Designing a nanobody against a RelE/StbE family toxin

The target is an addiction module toxin of the RelE/StbE family from Cyanophyceae, possibly one domain of it.

Target sequence: MSYQIEFSRRAEKNLKRLSRQDQKRISDKIDTLAQEPRPSGVEKLQGRGEDAYRIRVGMYRVLYEIRDRELVILGVAEKVHWLVK

Starting nanobody binder, numbered sequentially along its chain: QVQLQESGGGLVQAGGSLRLSCAASGNISSILSMGWYRQAPGKEREFVASIYRVVGEDYADSVKGRFTISRDNAKNTVYLQMNSLKPEDTAVYYCAVSRRTRFRRPSEADYWGQGTQVTVSS

Predicted starting complex, target first:
Amino acid sequence: MSYQIEFSRRAEKNLKRLSRQDQKRISDKIDTLAQEPRPSGVEKLQGRGEDAYRIRVGMYRVLYEIRDRELVILGVAEKVHWLVK
Amino acid sequence: QVQLQESGGGLVQAGGSLRLSCAASGNISSILSMGWYRQAPGKEREFVASIYRVVGEDYADSVKGRFTISRDNAKNTVYLQMNSLKPEDTAVYYCAVSRRTRFRRPSEADYWGQGTQVTVSS
Repeated sequence: MSYQIEFSRRAEKNLKRLSRQDQKRISDKIDTLAQEPRPSGVEKLQGRGEDAYRIRVGMYRVLYEIRDRELVILGVAEKVHWLVK
Repeated sequence: QVQLQESGGGLVQAGGSLRLSCAASGNISSILSMGWYRQAPGKEREFVASIYRVVGEDYADSVKGRFTISRDNAKNTVYLQMNSLKPEDTAVYYCAVSRRTRFRRPSEADYWGQGTQVTVSS
């Protein structure tokens, strides 16, 4: 069972600014999430009516949402610059 | 339900150049990566180059510095500029696309074109 990967404009910008090595590593992880969107060790984010998650890839965190059969990448950041709710 | 149309193959002398095109149509909203493979007579299909919608591109070692992959996102078309061609580049070139963010192995491609012949004469 495989989810369709989608990227927000923010996530695309985030990825484009990373090194080629980090882009490859994060992209490979995203491809695995399409097969297993809730892997062991994933952090489910607090939120009303949302199925959103954060996963660590090295020094980066990938924020994503599961919507029906889509896996929507919302952002990628090296350090916690996210507003944690 | 993706259709791929390759063009630009042909006969060229060694040292020459060709530009291949591959236009994708149909249900293409899910395609994140596009690329080229080739198959010489009696050999396995091998990776040539791929380009990703979000992140960079990859090349086989044998073509680095001579081939350049590019894309036109508005036309959903990928191009392969082949310079300094050698007889060893003679093959059928196949366009491939994937729903993965990256692909390099044939098994990772979701759709394939019919191929276009490239022949490099000495």

All structures and binding effects described here are inferred by computation, not observed in experiments.

Round 1. Problem: The binder's Ser30 in CDR1 contacts target Gln4, Val54 in CDR2 touches target Phe7, Glu12 and Leu15, and Thr101 in CDR3 packs against target Ile5, Phe7 and Asp31, hydrogen bonding to Ser27 and Asp31. What follows from Ser30 to Gly, Val54 to Leu and Thr101 to Ile? Solution: The variant ranks higher and becomes the running best. Gly30 only grazes Gln4, and Leu54 touches Phe7 and Glu12. Ile101 gives up the hydroxyl's hydrogen bonds, keeps the backbone bond to Asp31 and adds packing on Ser27 and Ile30. Better hydrophobic burial may explain the gain, though no mutation is isolated.

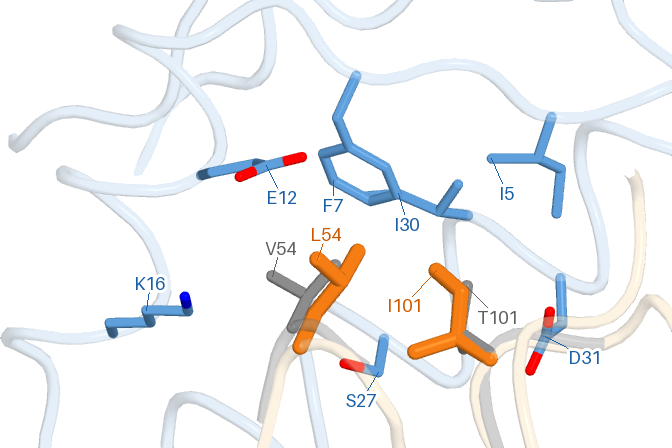
Thr101 to Ile and Val54 to Leu near target Phe7, Glu12 and Ile30, with old side chains gray, new ones orange and target residues blue. In every panel, a dashed line is a polar contact in that particular model; the text follows the consensus of the predictions, so the two can differ.

Round 2. Problem: In CDR3, Arg100 rests against target Asp31, while Arg104, Arg105 and Glu108 make no lasting contact. How do Arg100 to Leu, Arg104 to Thr, Arg105 to Ser and Glu108 to Gln fare? Solution: The predicted effect is positive, and all four carry forward. Leu100 still packs on Asp31, the other three stay clear, and Leu54 now reaches target Leu15. Shedding positive charge might suit a target surface bearing lysines and arginine, but the contacts settle little.

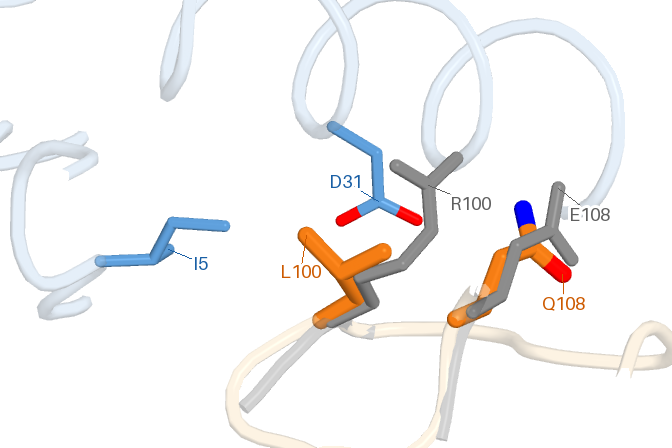
Arg100 to Leu and Glu108 to Gln, with target Ile5 and Asp31.

Round 3. Problem: Gly30 now hydrogen bonds through its backbone to target Gln4, and Leu54 covers target Phe7, Glu12 and Leu15. Arg102 packs on target Lys24, a like charge, and Ser27, with a salt bridge to Asp28 and a backbone bond to Asp31. What do Gly30 to Ser, Leu54 to Val and Arg102 to Pro do? Solution: The variant ranks lower and is dropped. It docks differently, with Ser30 bonding to target Ser27 and Asp31, Val54 against Phe7 through Arg9 and Glu12, and Pro102 on Lys16. Proline lacks both a charge and a backbone NH, which plausibly removes an anchor.

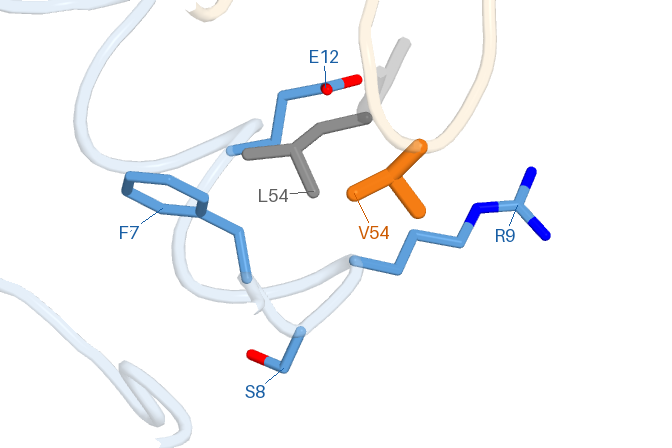
Leu54 to Val by target Phe7, Ser8, Arg9 and Glu12, with the old binder laid onto the new pose.

Round 4. Problem: The binder's Leu32 packs on target Ile5, Ile101 sits among target Ile5, Phe7 and Ile30, and Arg102 pairs with target Asp28. What happens with Leu32 to Trp, Ile101 to Asn and Arg102 to Gln? Solution: This is a large predicted loss, with no reliable docking. Crowding at 32, a polar group in a hydrophobic patch and a lost salt bridge could each contribute.

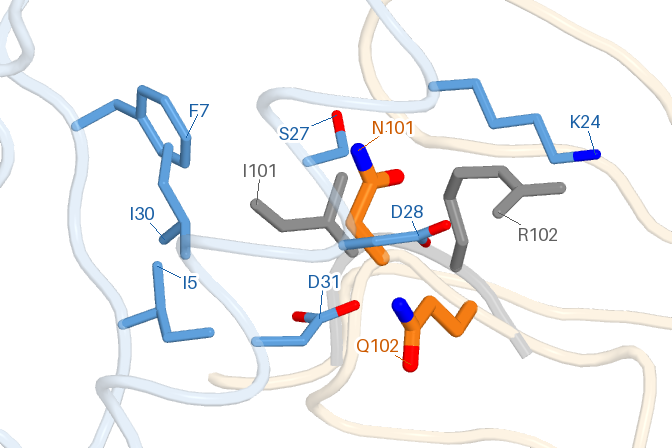
Ile101 to Asn and Arg102 to Gln near target Phe7, Asp28 and Ile30, overlaid on the earlier pose.

Round 5. Problem: Asp110 in CDR3 has no steady contact with the target. Does Asp110 to Ala matter? Solution: The rank is about the same, so Asp110 stays. Ala110 is also out of contact, which probably explains the indifference. Elsewhere, Arg102 adds packing on target Asp28 and Asp58 loses its salt bridge to target Arg20.

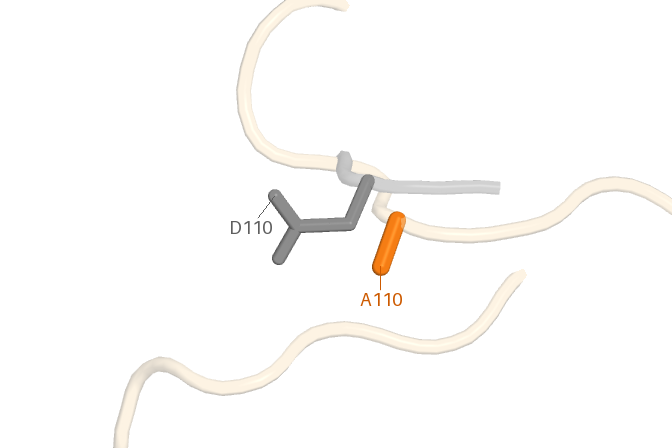
Asp110 to Ala, with no target residue close enough to draw.

Round 6. Problem: The binder's Arg53 grazes target Lys16, Val55 packs on target Leu15 and Gln23, Arg99 brushes target Ser2, Gln4 and Ile5, and Ile101 occupies the hydrophobic patch. What comes of Arg53 to Gln, Val55 to Asn, Arg99 to Phe and Ile101 to Asn? Solution: By the model, the variant is far less likely to bind, and its placement is uncertain. The asparagines are the natural suspects, since both put polar amides where nonpolar side chains packed.

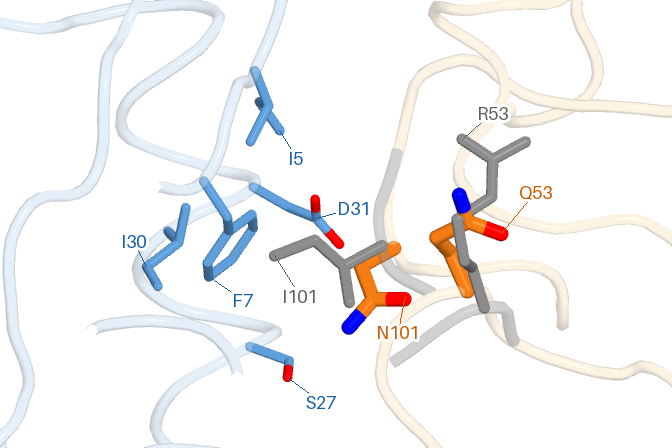
Ile101 to Asn and Arg53 to Gln, overlaid on the earlier pose with target Ile5, Phe7 and Ile30.

Round 7. Problem: Arg99 in CDR3 lightly touches target Ser2, Gln4 and Ile5. What does Arg99 to Phe do alone? Solution: The predicted effect is neutral, and the running best stands. Phe99 only skims Gln4 and Ile5, and Asp58's bridge to target Arg20 lapses. This suggests that the collapse in round 6 comes mainly from the other mutations.

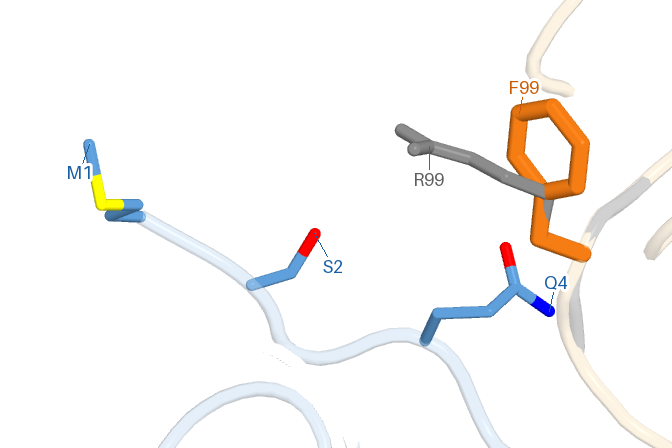
Arg99 to Phe beside target Met1, Ser2 and Gln4.

Round 8. Problem: Asp58 in CDR2 forms a salt bridge with target Arg20, Arg99 skirts target Gln4, and Leu100 leans on target Asp31. How do Asp58 to His, Arg99 to Gly and Leu100 to Pro rank? Solution: They rank far lower, without a dependable pose. Histidine removes an acid facing a basic residue, while glycine followed by proline may reshape CDR3 just ahead of Ile101.

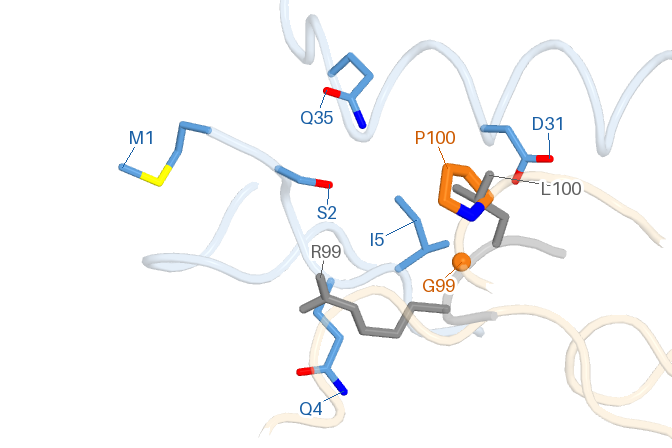
Leu100 to Pro and Arg99 to Gly near target Gln4, Ile5 and Asp31.

Round 9. Problem: Leu32 in CDR1 packs against Ile5 on the target's strand. What is the effect of Leu32 to Asn? Solution: This single mutation brings a large predicted loss. Asn32 does hydrogen bond to the backbone of Ile5, but the packing is gone. The site apparently needs a fitted nonpolar side chain more than an extra polar bond.

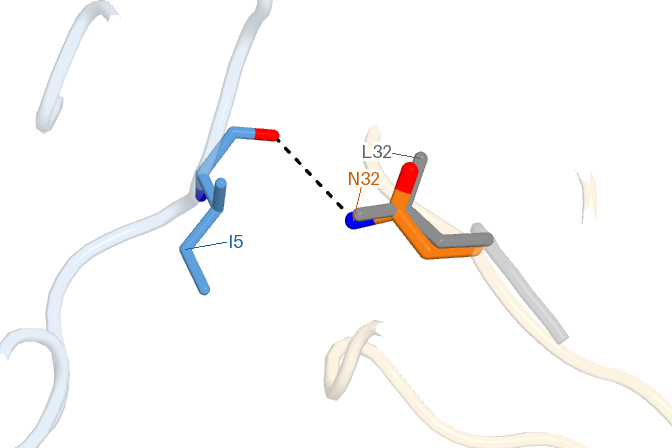
Leu32 to Asn next to target Ile5.

Round 10. Problem: Arg99 makes glancing contact with target Ser2, Gln4 and Ile5. How does Arg99 to Tyr compare? Solution: It ranks level with the running best and is not kept. Like phenylalanine, Tyr99 just brushes Gln4 and Ile5, so an aromatic ring seems to find little to grip here.

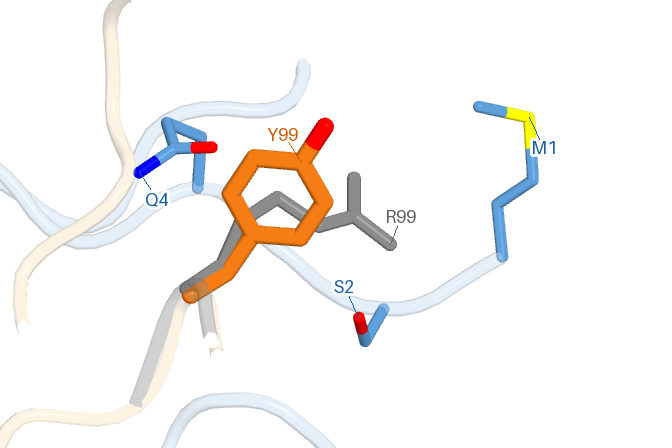
Arg99 to Tyr beside target Met1, Ser2 and Gln4.

Round 11. Problem: Leu54 touches target Phe7, Glu12 and Leu15, Leu100 touches target Asp31, Ile101 reaches target Ile30 and its neighbors, and Phe103 has no stable contact. What results from Leu54 to Val, Leu100 to Gly, Ile101 to Thr and Phe103 to Leu? Solution: The predicted effect is negative. Val54 keeps the same partners and Leu103 has none, but Gly100 hardly touches the target, and Thr101 trades packing on Ser27 and Ile30 for hydrogen bonds. Thinner packing in CDR3 is a likely cause.

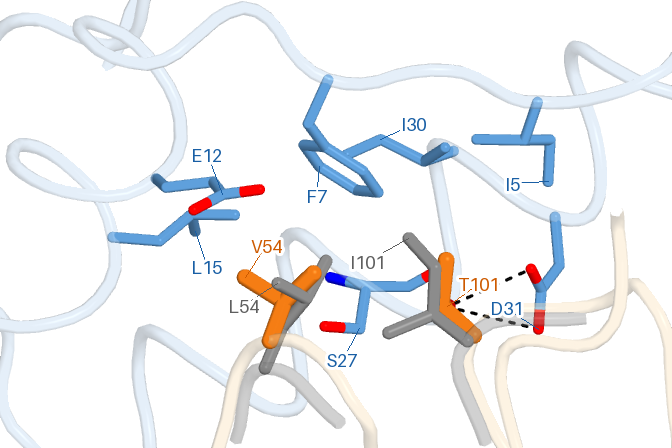
Ile101 to Thr and Leu54 to Val near target Phe7, Leu15 and Ile30.

Round 12. Problem: Gly30 bonds to target Gln4, while Leu54 and Val55 cover target Phe7, Glu12, Leu15 and Gln23. What about Gly30 to Asn, Leu54 to Met and Val55 to Ile? Solution: There is no clear predicted change, and the running best holds. Asn30 adds packing and a hydrogen bond to Gln4, Met54 misses Leu15, and Ile55 keeps valine's partners. CDR2 appears to tolerate similar hydrophobic residues, though small effects could cancel.

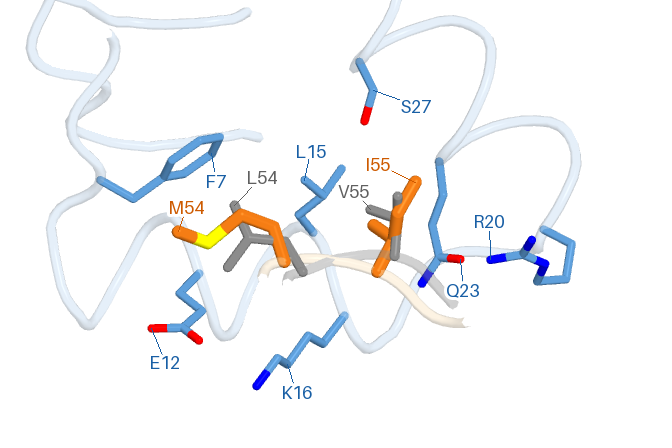
Leu54 to Met and Val55 to Ile near target Phe7, Leu15 and Gln23.

Round 13. Problem: Gly30 bonds to target Gln4, Leu100 rests on target Asp31, and Ile101 fills the hydrophobic patch. What happens when Gly30 to Ser, Leu100 to Arg and Ile101 to Thr restore the starting residues? Solution: The design is less likely to bind, by the model. Ser30 packs on Gln4 without the backbone bond, Arg100 touches Asp31 without a salt bridge, and Leu54 leaves target Leu15. Thr101 again gains hydrogen bonds but loses Ile30, consistent with a preference for nonpolar packing there.

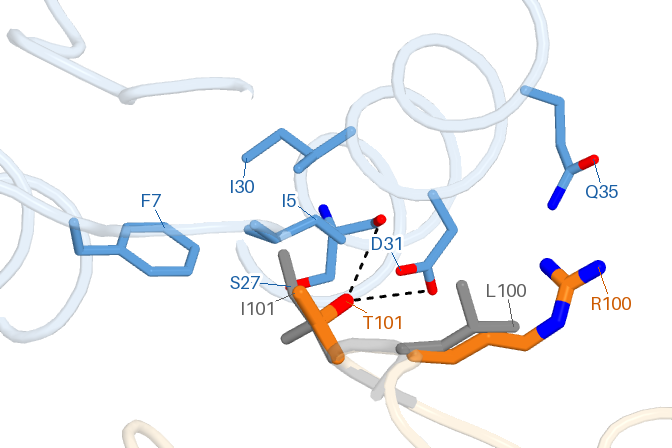
Ile101 to Thr and Leu100 to Arg near target Ser27, Ile30 and Asp31.

Round 14. Problem: Asp58 pairs with target Arg20, Arg99 grazes target Gln4, and Leu100 packs on target Asp31. Where do Asp58 to Tyr, Arg99 to Lys and Leu100 to Phe lead? Solution: The predicted effect is strongly negative, and no convincing complex forms. As in round 8, losing the acid at 58 is a plausible cause, but both rounds also alter 99 and 100.

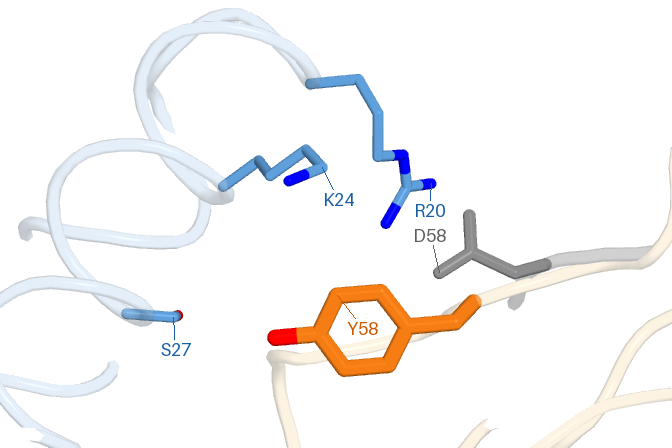
Asp58 to Tyr near target Arg20, Lys24 and Ser27.

Round 15. Problem: Phe103 in CDR3 makes no persistent target contact. What does Phe103 to Leu do by itself? Solution: It gives a predicted gain and joins the running best. Leu103 is also out of contact, while neighboring Arg102 adds packing on target Asp28. The loop may settle better, but that contact also appears in round 5 without benefit, so the reason remains unclear.

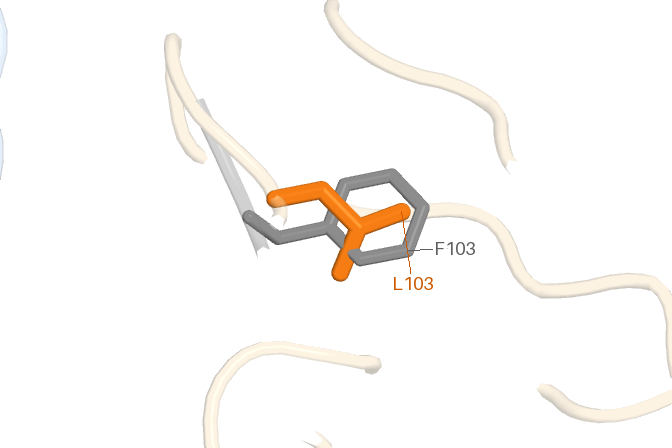
Phe103 to Leu, with no target residue close enough to draw.

Round 16. Problem: Leu54 now packs on target Phe7 and Glu12, Glu57 bonds through its backbone to target Arg20, and Asp58 bridges target Arg20 and Lys24. How do Leu54 to Ile, Glu57 to Asp and Asp58 to Glu fare? Solution: The rank is essentially unchanged, and none is kept. Ile54 adds Leu15, Asp57 retains the backbone bond, and Glu58 pairs with Lys24 alone. Preserving hydrophobicity and charge seems sufficient here.

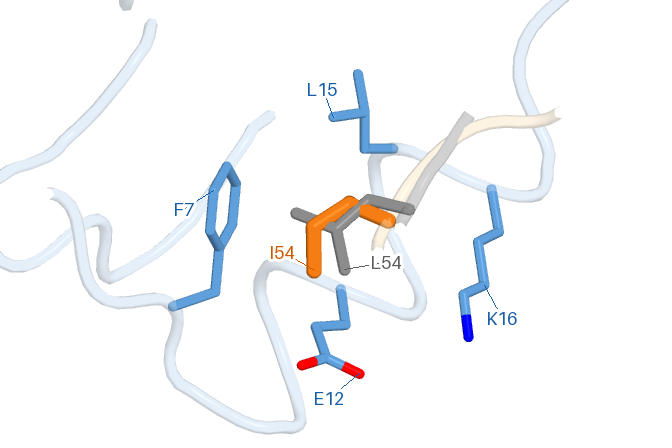
Leu54 to Ile among target Phe7, Glu12, Leu15 and Lys16.

Round 17. Problem: Val55 packs on target Leu15 and Gln23, Leu100 on target Asp31, and Ile101 on target Phe7, Ser27, Ile30 and Asp31. What follows from Val55 to Gln, Leu100 to Glu and Ile101 to Tyr? Solution: The variant ranks far lower, with no trustworthy pose. Gln55 makes a nonpolar contact polar, Glu100 may repel Asp31, and Tyr101 may be too bulky.

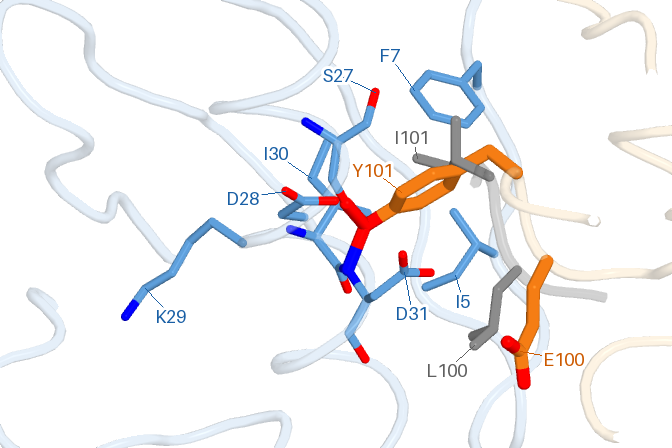
Ile101 to Tyr and Leu100 to Glu near target Phe7, Ile30 and Asp31.

Round 18. Problem: Gly30 bonds to target Gln4, Val55 touches target Leu15 and Gln23, Leu100 touches target Asp31, and Arg102 bridges to target Asp28. What do Gly30 to Leu, Val55 to Leu, Leu100 to Arg and Arg102 to Trp do? Solution: A large predicted loss results, and the docking is unresolved. Tryptophan cannot replace the salt bridge, and every variant lacking Arg102 so far ranks lower, although always with other mutations present.

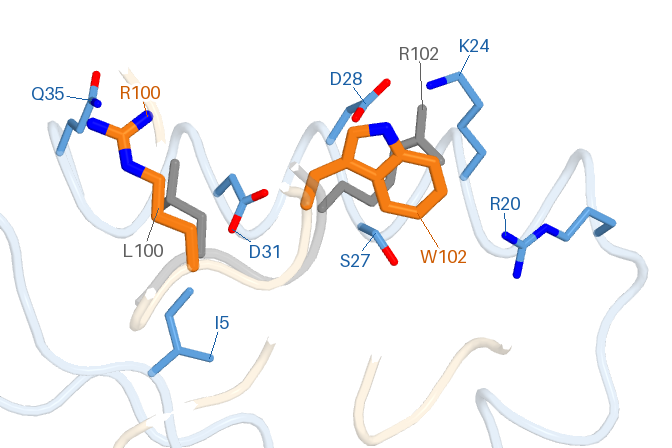
Arg102 to Trp and Leu100 to Arg near target Lys24, Asp28 and Asp31.

Round 19. Problem: Arg99 makes only faint contact with target Gln4 and Ile5. What does Arg99 to Asp do? Solution: By the model, binding becomes far less likely, and no pose is well supported. Such faint contacts do not explain this. Since phenylalanine and tyrosine are tolerated, the positive charge seems dispensable, and a short, acidic side chain may instead disturb the loop or its electrostatics.

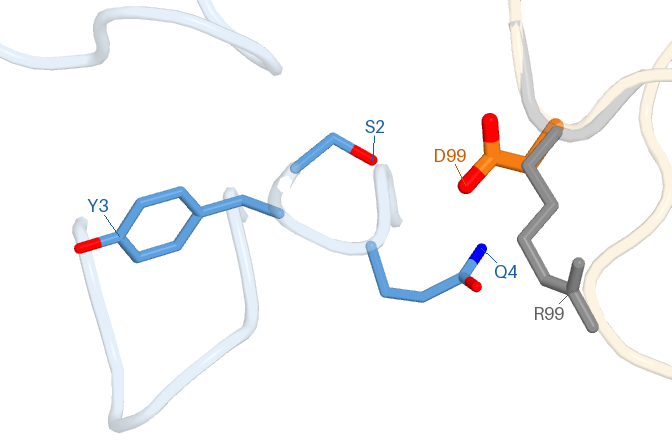
Arg99 to Asp near target Ser2, Tyr3 and Gln4, overlaid on the earlier pose.

The best design overall comes from round 15 and combines the mutations of rounds 1, 2 and 15. It ranks far higher than the start, with a confidently predicted interface.

Final sequence: QVQLQESGGGLVQAGGSLRLSCAASGNISGILSMGWYRQAPGKEREFVASIYRLVGEDYADSVKGRFTISRDNAKNTVYLQMNSLKPEDTAVYYCAVSRLIRLTSPSQADYWGQGTQVTVSS

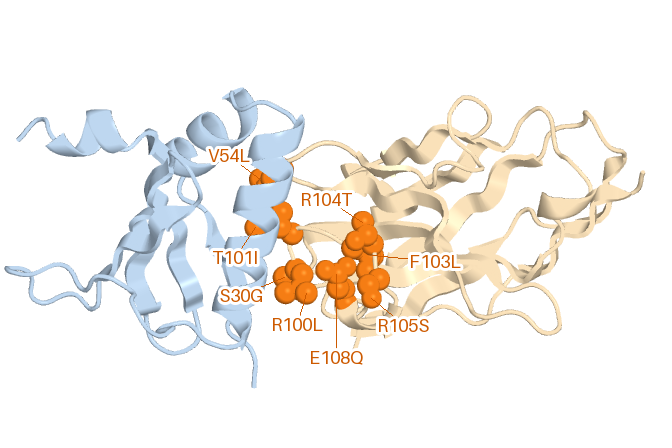
The whole final complex, with the target pale blue, the binder pale orange and side chains that differ from the start as orange spheres.

The predictions favor a binder with medium-sized hydrophobic side chains flanked by charge pairs. Leu32 against target Ile5 has the most direct support. Evidence from combined mutations favors Ile101 against target Phe7 and Ile30, and aliphatic residues at 54 and 55 over target Phe7, Leu15 and Gln23. It also favors an acid at 58 facing target Arg20 and Lys24, and Arg102 facing target Asp28. The backbones of binder residues 30 and 57 hold target Gln4 and Arg20, while those of 101 and 102 hold target Asp31, with Leu100 packed alongside. Away from the contact surface, leucine is preferred to phenylalanine at 103.

The predictions argue against Asn32 and Asp99, each costly alone. With less certainty, they disfavor polar residues at 55 and 101, bulky rings at 32 and 101, proline at 100 or 102, and removing the charge at 58 or 102. In these models, extra hydrogen bonds do not appear to repay lost hydrophobic packing.